# Fitting a minibinder to a DinB-like protein

This site poses a problem of mixed chemistry: aromatic and aliphatic side chains lie among histidines and charged groups. A binder must cover the greasy surfaces without leaving buried polar atoms unpaired. The target is a DinB-like domain-containing protein from unclassified candidate division NC10, and the binder has 75 residues.

Target sequence: MNPYAKYLENRDPLTVAAATPTKIVSLIRGLTPRQLAKRPAPGKWSIQEIISHLADTEMVMGCRARWIAFEDHPTLVPFDQEKWATGRAREKESVTETIERFRLLRRSQVRLFRLASTKDFRRTGFHPERGVVTLRVQLETLAGHDLNHLEQIQRLAAQHKTRHEL

Starting binder: MSETLRRVKALYAKKEESLDRIARELYRSLVKKPITEELIKETIREARIVLDFGEVPRVEREYYRELIRILREAL

A model of the two together, with the target as the first chain:
Amino acid sequence: MNPYAKYLENRDPLTVAAATPTKIVSLIRGLTPRQLAKRPAPGKWSIQEIISHLADTEMVMGCRARWIAFEDHPTLVPFDQEKWATGRAREKESVTETIERFRLLRRSQVRLFRLASTKDFRRTGFHPERGVVTLRVQLETLAGHDLNHLEQIQRLAAQHKTRHEL
Amino acid sequence: MSETLRRVKALYAKKEESLDRIARELYRSLVKKPITEELIKETIREARIVLDFGEVPRVEREYYRELIRILREAL
């Protein structure tokens, strides 16, 4: 079973994916830059790092979705998320810039999925480690991944608001 | 297989407080049933999906890589 798809709980994955950028903004409303950058523990991501991860992942997954939809059984390129996170840190992208990058990329990907036919959703690509991936599985995994990280952001944001009030 | 379960439990216990919900769910599914080759292969596949999509910080990445290593050695 796909570990992210179970988060959908019968929700429409396209509806979930389309709503995620707005939900991120809502969840972080009222937090300071210091709060967004604070890691909850060594080896764990801050809210800002989670948002940056979502934006980087959207670049990769957007390309994969288009490769699957438009080409014939393409090989899907893996990426090294740790190396991307390290490289991105030198860019010093603000949270605002990261959210805008994610929002624009996600809008493009949602448009792709909205226009996809039933036949398009059955199209495949090949990932060296995962094997065959359909466009439908790509969408379902993306939406479940969103829900997992939204829950993570919500929990961290609540911790800051509780701690602030004390 | 009993050695495999012992190693998986030791890894999980060492990292438990650092792990996210998905890692905890994968662990519970793995140890809830007798460990078979089919369960091992399924767990490896699920861990690879997490590593591809929703890679969490270095601590959790290290957990999934080590989990896969232990499980592959049992095949």
């Amino acid at each position: 079973m796909n570990p992210y798809a179970k988060y959908l709980e019968n929700r429409d994955p396209l509806t979930v994916a389309a709503a995620t950028p707005t939900k991120i903004v809502s969840l972080i409303r009222g937090l300071t830059p210091r709060q967004l950058a604070k890691r909850p523990a060594p080896g764990k991501w801050s809210i800002q790092e989670i948002i940056s991860h979502l934006a980087d992942t959207e670049m990769v997954m957007g390309c994969r979705a288009r490769w699957i939809a438009f080409e014939d059984h393409p090989t899907l390129v893996p990426f090294d998320q740790e190396k991307w996170a390290t490289g991105r840190a030198r860019e010093k992208e603000s949270v605002t810039e990261t959210i805008e990058r994610f929002r624009l990329l996600r809008r493009s990907q949602v448009r792709l999925f909205r226009l996809a036919s039933t036949k398009d959703f059955r199209r495949t690509g090949f990932h060296p480690e995962r094997g065959v991936v359909t466009l439908r599985v790509q969408l379902e995994t993306l939406a479940g991944h969103d829900l997992n990280h939204l829950e993570q952001i919500q929990r961290l944001a609540a911790q800051h608001k509780t701690r602030h009030e004390l | 297989m009993s050695e495999t379960l012992r190693r998986v439990k030791a890894l999980y216990a060492k990292k438990e407080e650092s792990l996210d919900r998905i890692a905890r769910e994968l662990y519970r599914s793995l140890v809830k049933k007798p460990i078979t080759e089919e369960l091992i292969k399924e767990t490896i596949r699920e861990a690879r999906i997490v590593l591809d999509f929703g890679e969490v910080p270095r601590v959790e990445r290290e957990y999934y890589r080590e989990l896969i290593r232990i499980l592959r050695e049992a095949l």

Every structure and binding effect described here is computed, not measured. Each mutant changes the binder and is compared with the parent sequence, the best design up to that point.

## Arginine 65 to valine

Problem: Arg65, in helix 4, makes no lasting contact with the target. Compare the valine mutant with the parent sequence: which is predicted to bind more tightly?

Solution: The parent sequence. The mutant has no reliable pose, which lost contacts cannot explain. Valine, branched near the backbone, may destabilize the helix.

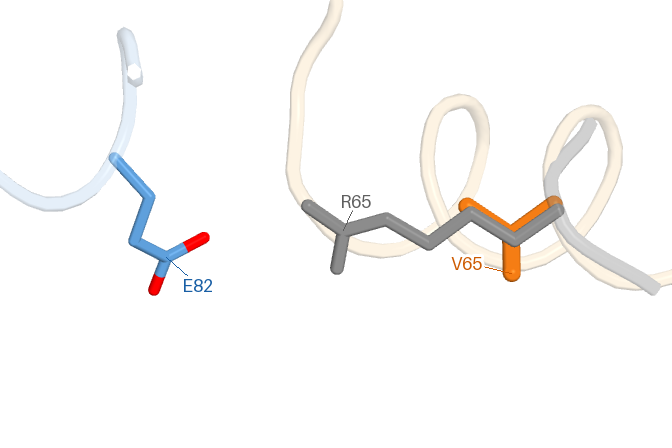
Arginine 65 to valine near target Glu82, with the old side chain gray, the new one orange and target residues blue. In every panel, a dashed line is a polar contact in that particular model; the description keeps to bonds found in a majority of the models.

## Lysine 33 to glutamate

Problem: Lys33 sits in a loop, without steady target contact. Does predicted binding survive the change to glutamate intact?

Solution: Yes, intact, and the parent sequence stays. Glu33 also makes no steady contact, which probably explains why reversing the charge matters little. Elsewhere, binder Glu55 gains packing and a backbone hydrogen bond with target His53.

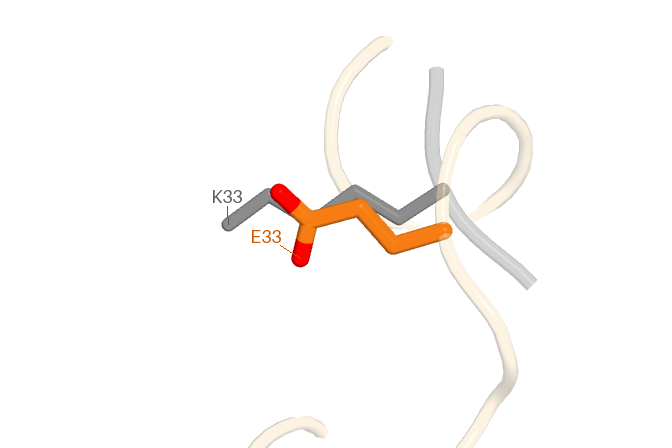
Lysine 33 to glutamate, with no target residue close enough to draw.

## Phenylalanine 53 to asparagine

Problem: Phe53, in helix 3, lies against target Tyr4, Met61, Thr141, Leu142 and His145, and its backbone hydrogen-bonds to that histidine. With asparagine here, is the binder predicted to attach better?

Solution: No, far less well, and its placement becomes uncertain. A small polar amide probably cannot fill the largely hydrophobic pocket that holds the ring.

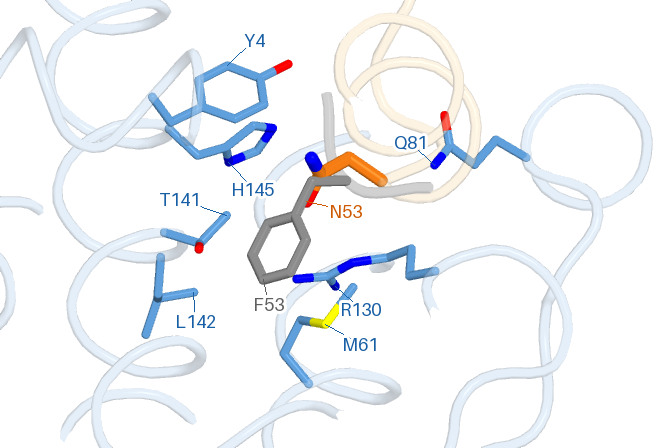
Phenylalanine 53 to asparagine, overlaid on the parent's pose among target Tyr4, Met61, Thr141, Leu142 and His145.

## Arginine 58 to lysine and arginine 61 to methionine

Problem: Both helix 4 arginines form salt bridges with target Glu82, and Arg61 also rests against it. Do lysine and methionine give the target a stronger predicted partner?

Solution: No, an equivalent one, so the parent sequence stays. Lys58 touches target Glu82, and Met61 touches target Gln81 and Glu82. Binder Leu51 loses its backbone hydrogen bond to target Gln81, and binder Glu60 its salt bridge to target Lys44. Packing by long side chains may offset the lost charge pairs.

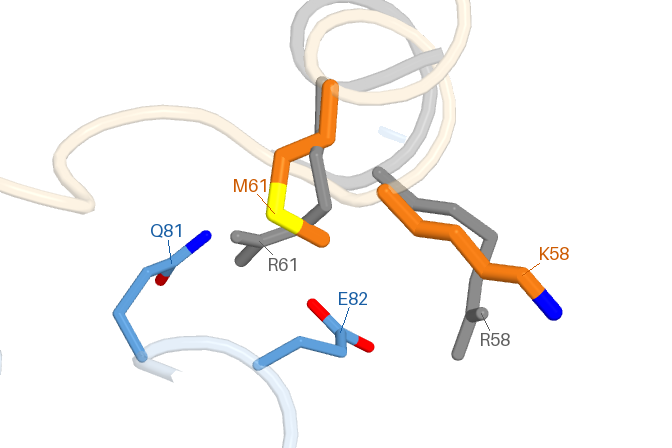
Arginine 58 to lysine and arginine 61 to methionine, beside target Gln81 and Glu82.

## Isoleucine 49 to proline

Problem: Ile49, in helix 3, nestles against target Pro3, Tyr4 and Arg130. Which is predicted to bind more tightly, the proline mutant or the parent sequence?

Solution: The parent sequence, by a wide margin, and the mutant has no dependable pose. Proline lacks the backbone hydrogen a helix needs, so it probably distorts helix 3 as well as removing hydrophobic packing.

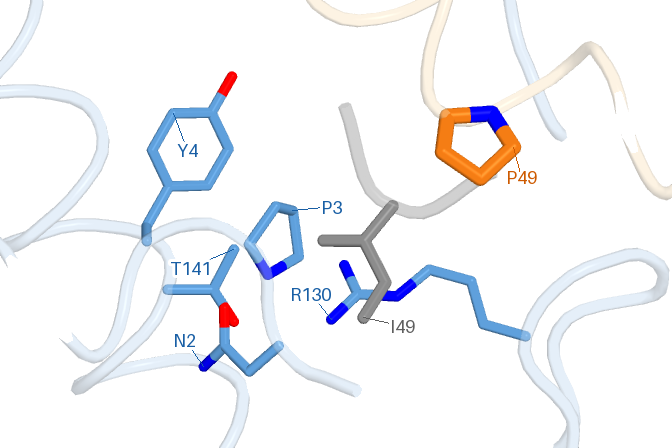
Isoleucine 49 to proline, near target Pro3, Tyr4 and Arg130.

## Leucine 51 to histidine and phenylalanine 53 to lysine

Problem: In helix 3, the backbone of Leu51 hydrogen-bonds to target Gln81, while Phe53 occupies the pocket by target Tyr4 and Met61. Does predicted binding survive both changes?

Solution: No, it weakens greatly, leaving the pose uncertain. Burying lysine's charge in that pocket is probably costly, consistent with the asparagine result, but the two changes cannot be judged separately.

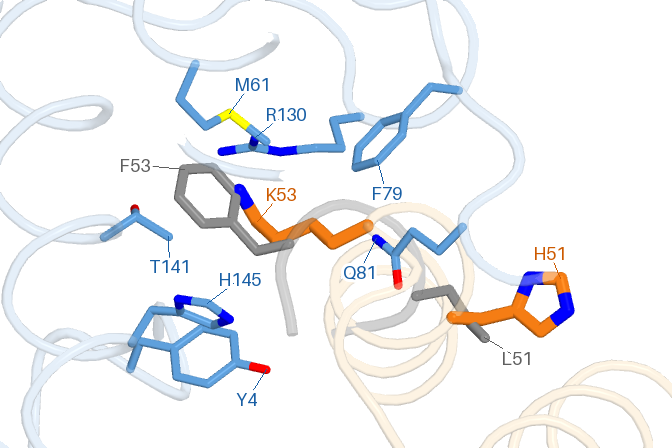
Leucine 51 to histidine and phenylalanine 53 to lysine, overlaid on the parent's pose near target Tyr4, Met61, Gln81 and His145.

## Aspartate 52 to glutamate

Problem: Asp52, in helix 3, forms salt bridges with target Arg64 and Arg130 and hydrogen-bonds to target His127 and, through backbone, Gln81. Is the binder expected to attach better with glutamate?

Solution: No, less well, and no clear pose emerges. The charge is unchanged, so the extra methylene probably pushes the carboxylate out of register with its partners.

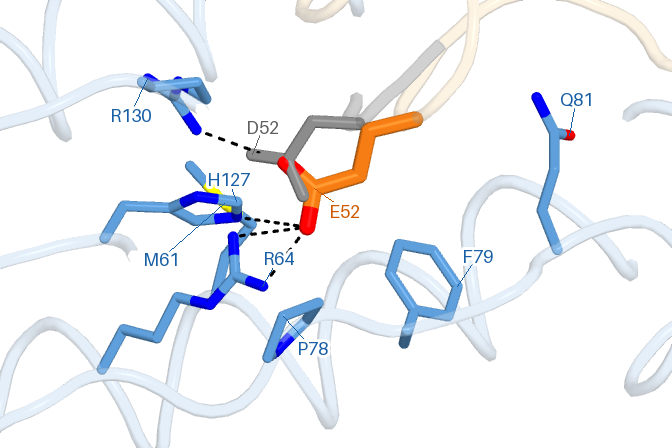
Aspartate 52 to glutamate, among target Arg64, Gln81, His127 and Arg130.

## Arginine 61 to asparagine

Problem: Arg61, in helix 4, lies against target Glu82 and pairs with its charge. Does asparagine give the target a stronger predicted partner?

Solution: No, a much weaker one, without a trustworthy pose. Uncharged methionine is tolerated here alongside Lys58, so asparagine's short reach and poor helix-forming tendency are likelier causes than lost charge alone.

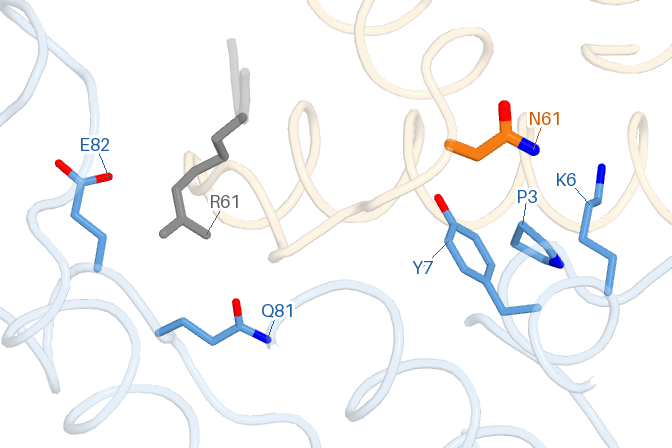
Arginine 61 to asparagine, overlaid on the parent's pose, with target Pro3, Lys6, Tyr7, Gln81 and Glu82.

## Valine 50 to threonine

Problem: Val50, in helix 3, presses against target Pro3 and Tyr4. Compare the threonine mutant with the parent sequence: which is predicted to bind more tightly?

Solution: The parent sequence, and the mutant's placement is doubtful. Threonine keeps valine's shape but trades a methyl for a hydroxyl, which probably suits this nonpolar patch poorly.

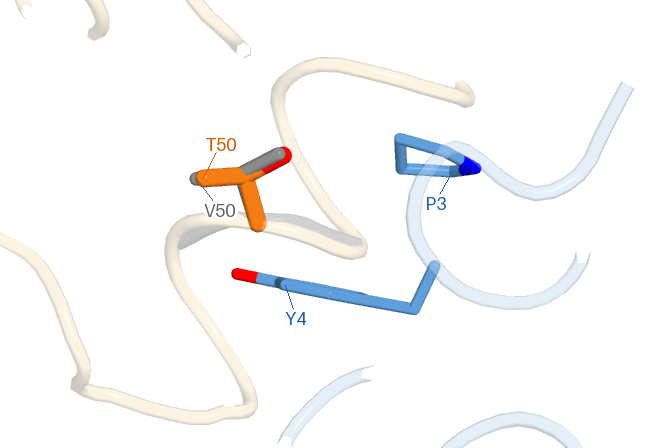
Valine 50 to threonine, beside target Pro3 and Tyr4.

## Arginine 45 to glutamine

Problem: Arg45, in helix 3, only grazes target Met1. Does predicted binding survive the change to glutamine intact?

Solution: Yes, and it improves, making this mutant the parent sequence. Gln45 rests against target Arg130 and hydrogen-bonds to its backbone. A neutral amide can probably approach that positive residue more easily than arginine can.

Nearby, binder Arg61 trades packing on target Glu82 for a hydrogen bond to target Gln81, while binder Arg58 settles against Glu82. Binder Glu42 and Gly54 lose hydrogen bonds to target Met1 and Tyr4, respectively.

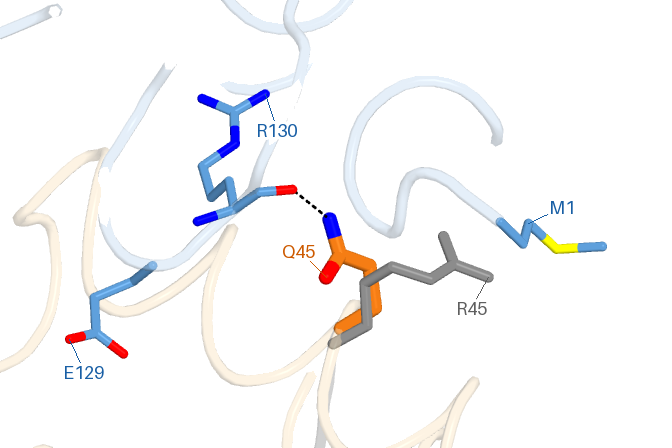
Arginine 45 to glutamine, with target Met1, Glu129 and Arg130.

## Glutamate 25 to leucine and aspartate 52 to tyrosine

Problem: Glu25, in helix 2, forms a salt bridge with target Lys6, and Asp52 pairs with target Arg64 and Arg130. After both changes, is the binder predicted to attach better?

Solution: No, far less well, with no settled pose. Both negative charges disappear, and tyrosine probably crowds a site where even glutamate fares poorly. The leucine's share of the loss is unknown.

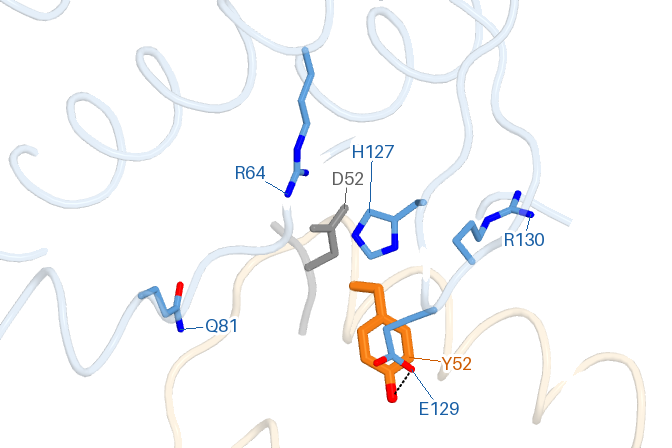
Aspartate 52 to tyrosine, among target Arg64, Gln81, His127 and Arg130.

## Glutamate 55 to proline and proline 57 to asparagine

Problem: In the loop after helix 3, Glu55 hydrogen-bonds to target Tyr4, Asn148, His149 and, through backbone, His53, and also touches target His145. Pro57 lies against target Gly43 and Trp45. Do these changes give the target a stronger predicted partner?

Solution: Yes, a stronger one, which becomes the parent sequence. Pro55 sits against target Trp45, His53 and His149, while Asn57 merely brushes target Gly43 and Glu82. Backbone hydrogen bonds form from binder Phe53 to target Gln81 and from binder Gly54 to target Tyr4 and His145. Binder Ile22, Arg58 and Glu60 lose contacts with target Tyr7, Glu82 and Lys44, respectively.

Proline may hold the loop in a favorable shape and avoid burying a charge, but neither change is tested alone.

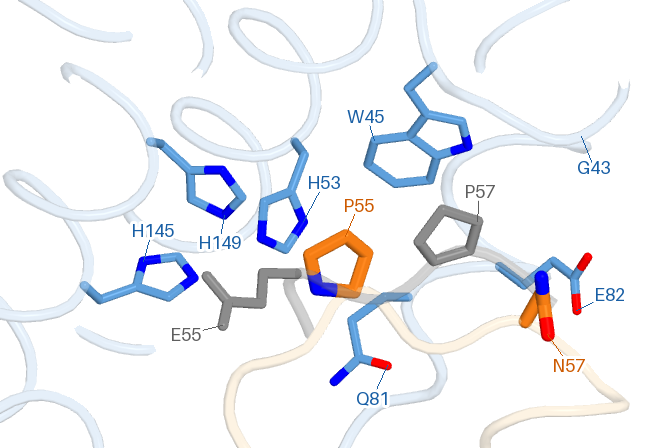
Glutamate 55 to proline and proline 57 to asparagine, near target Gly43, Trp45, His53, Glu82 and His149.

## Arginine 58 to lysine

Problem: Arg58, in helix 4, now meets target Glu82 through a backbone hydrogen bond. Which is predicted to bind more tightly, the lysine mutant or the parent sequence?

Solution: Neither; they look equivalent, and arginine stays. Lys58 keeps the same bond, which probably depends little on the side chain.

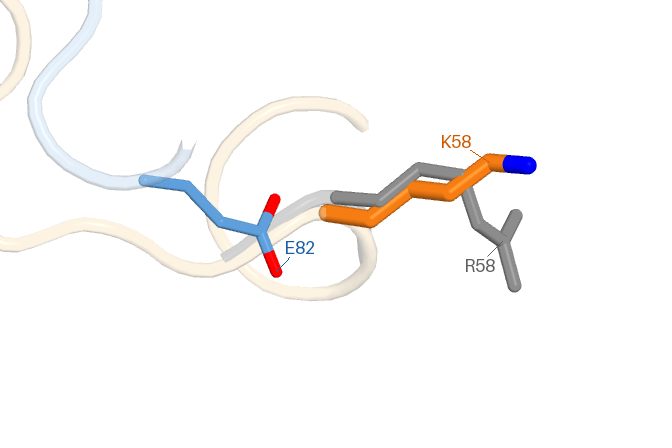
Arginine 58 to lysine, beside target Glu82.

## Valine 50 to leucine

Problem: In the current parent sequence, Val50 of helix 3 touches only target Pro3. Does predicted binding survive the change to leucine intact?

Solution: No, it weakens, although Leu50 reaches both Pro3 and Tyr4 of the target. Contacts alone do not explain this. Taken with threonine, it suggests a position that needs a side chain both compact and nonpolar.

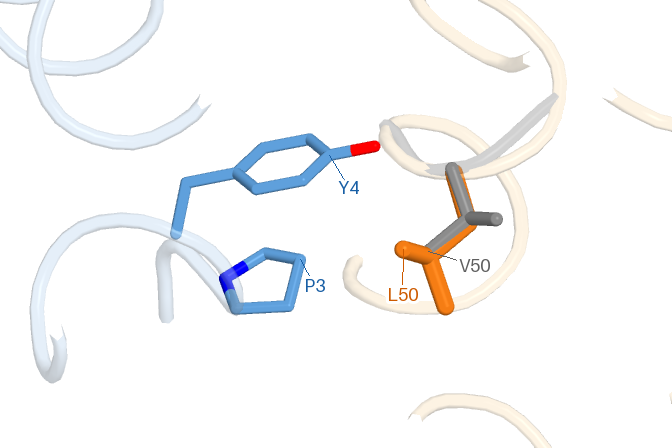
Valine 50 to leucine, beside target Pro3 and Tyr4.

## Isoleucine 22 to valine

Problem: Ile22, in helix 2, leans on target Tyr4. With valine here, is the binder predicted to attach better?

Solution: Yes, it attaches better, and the change is kept. Val22 still touches target Tyr4, while binder Arg21, Glu25 and Val50 gain packing against target Glu151, Tyr7 and Tyr4, respectively. Removing one methyl group may let the neighbors settle closer.

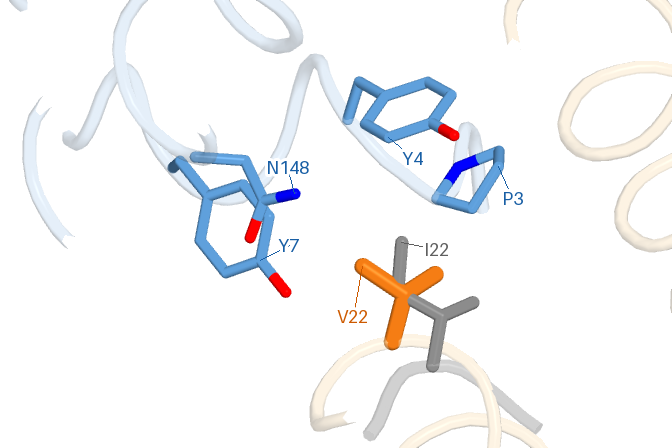
Isoleucine 22 to valine, with target Pro3, Tyr4, Tyr7 and Asn148.

## What this target wants

The best design carries Val22, Gln45, Pro55 and Asn57. It is predicted to bind far better than the starting binder, with a confidently modelled interface.

Final binder: MSETLRRVKALYAKKEESLDRVARELYRSLVKKPITEELIKETIQEARIVLDFGPVNRVEREYYRELIRILREAL

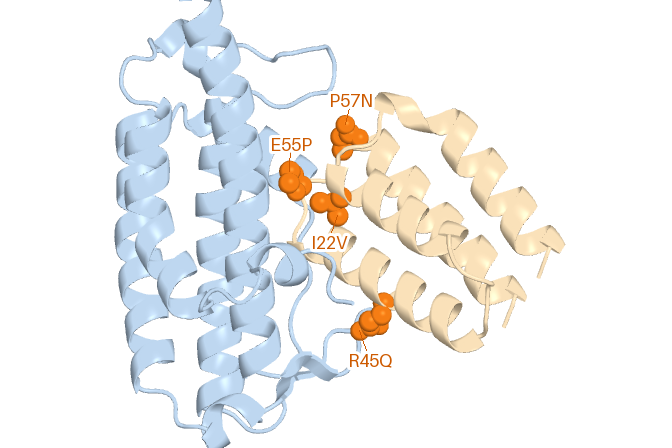
The final complex, with the target pale blue, the binder pale orange and the changed side chains as orange spheres.

The predictions favor an interface built on binder helix 3 and the following loop. Phe53 supplies a hydrophobic ring for the pocket around target Tyr4, Met61 and Leu142, and Asp52 a short acid for target Arg64, His127 and Arg130. Ile49 and the compact, nonpolar Val50 and Val22 cover the patch at target Pro3 and Tyr4.

Around this core, they favor neutral Gln45 beside target Arg130, loop Pro55 together with Asn57, and a long side chain at binder position 61 near target Gln81. Binder positions 33 and 58 tolerate the changes tried.

The predictions argue against polar replacements for binder Phe53, anything longer than aspartate at 52, a hydroxyl or extra bulk at 50, and residues that suit helices poorly at 49, 61 and 65.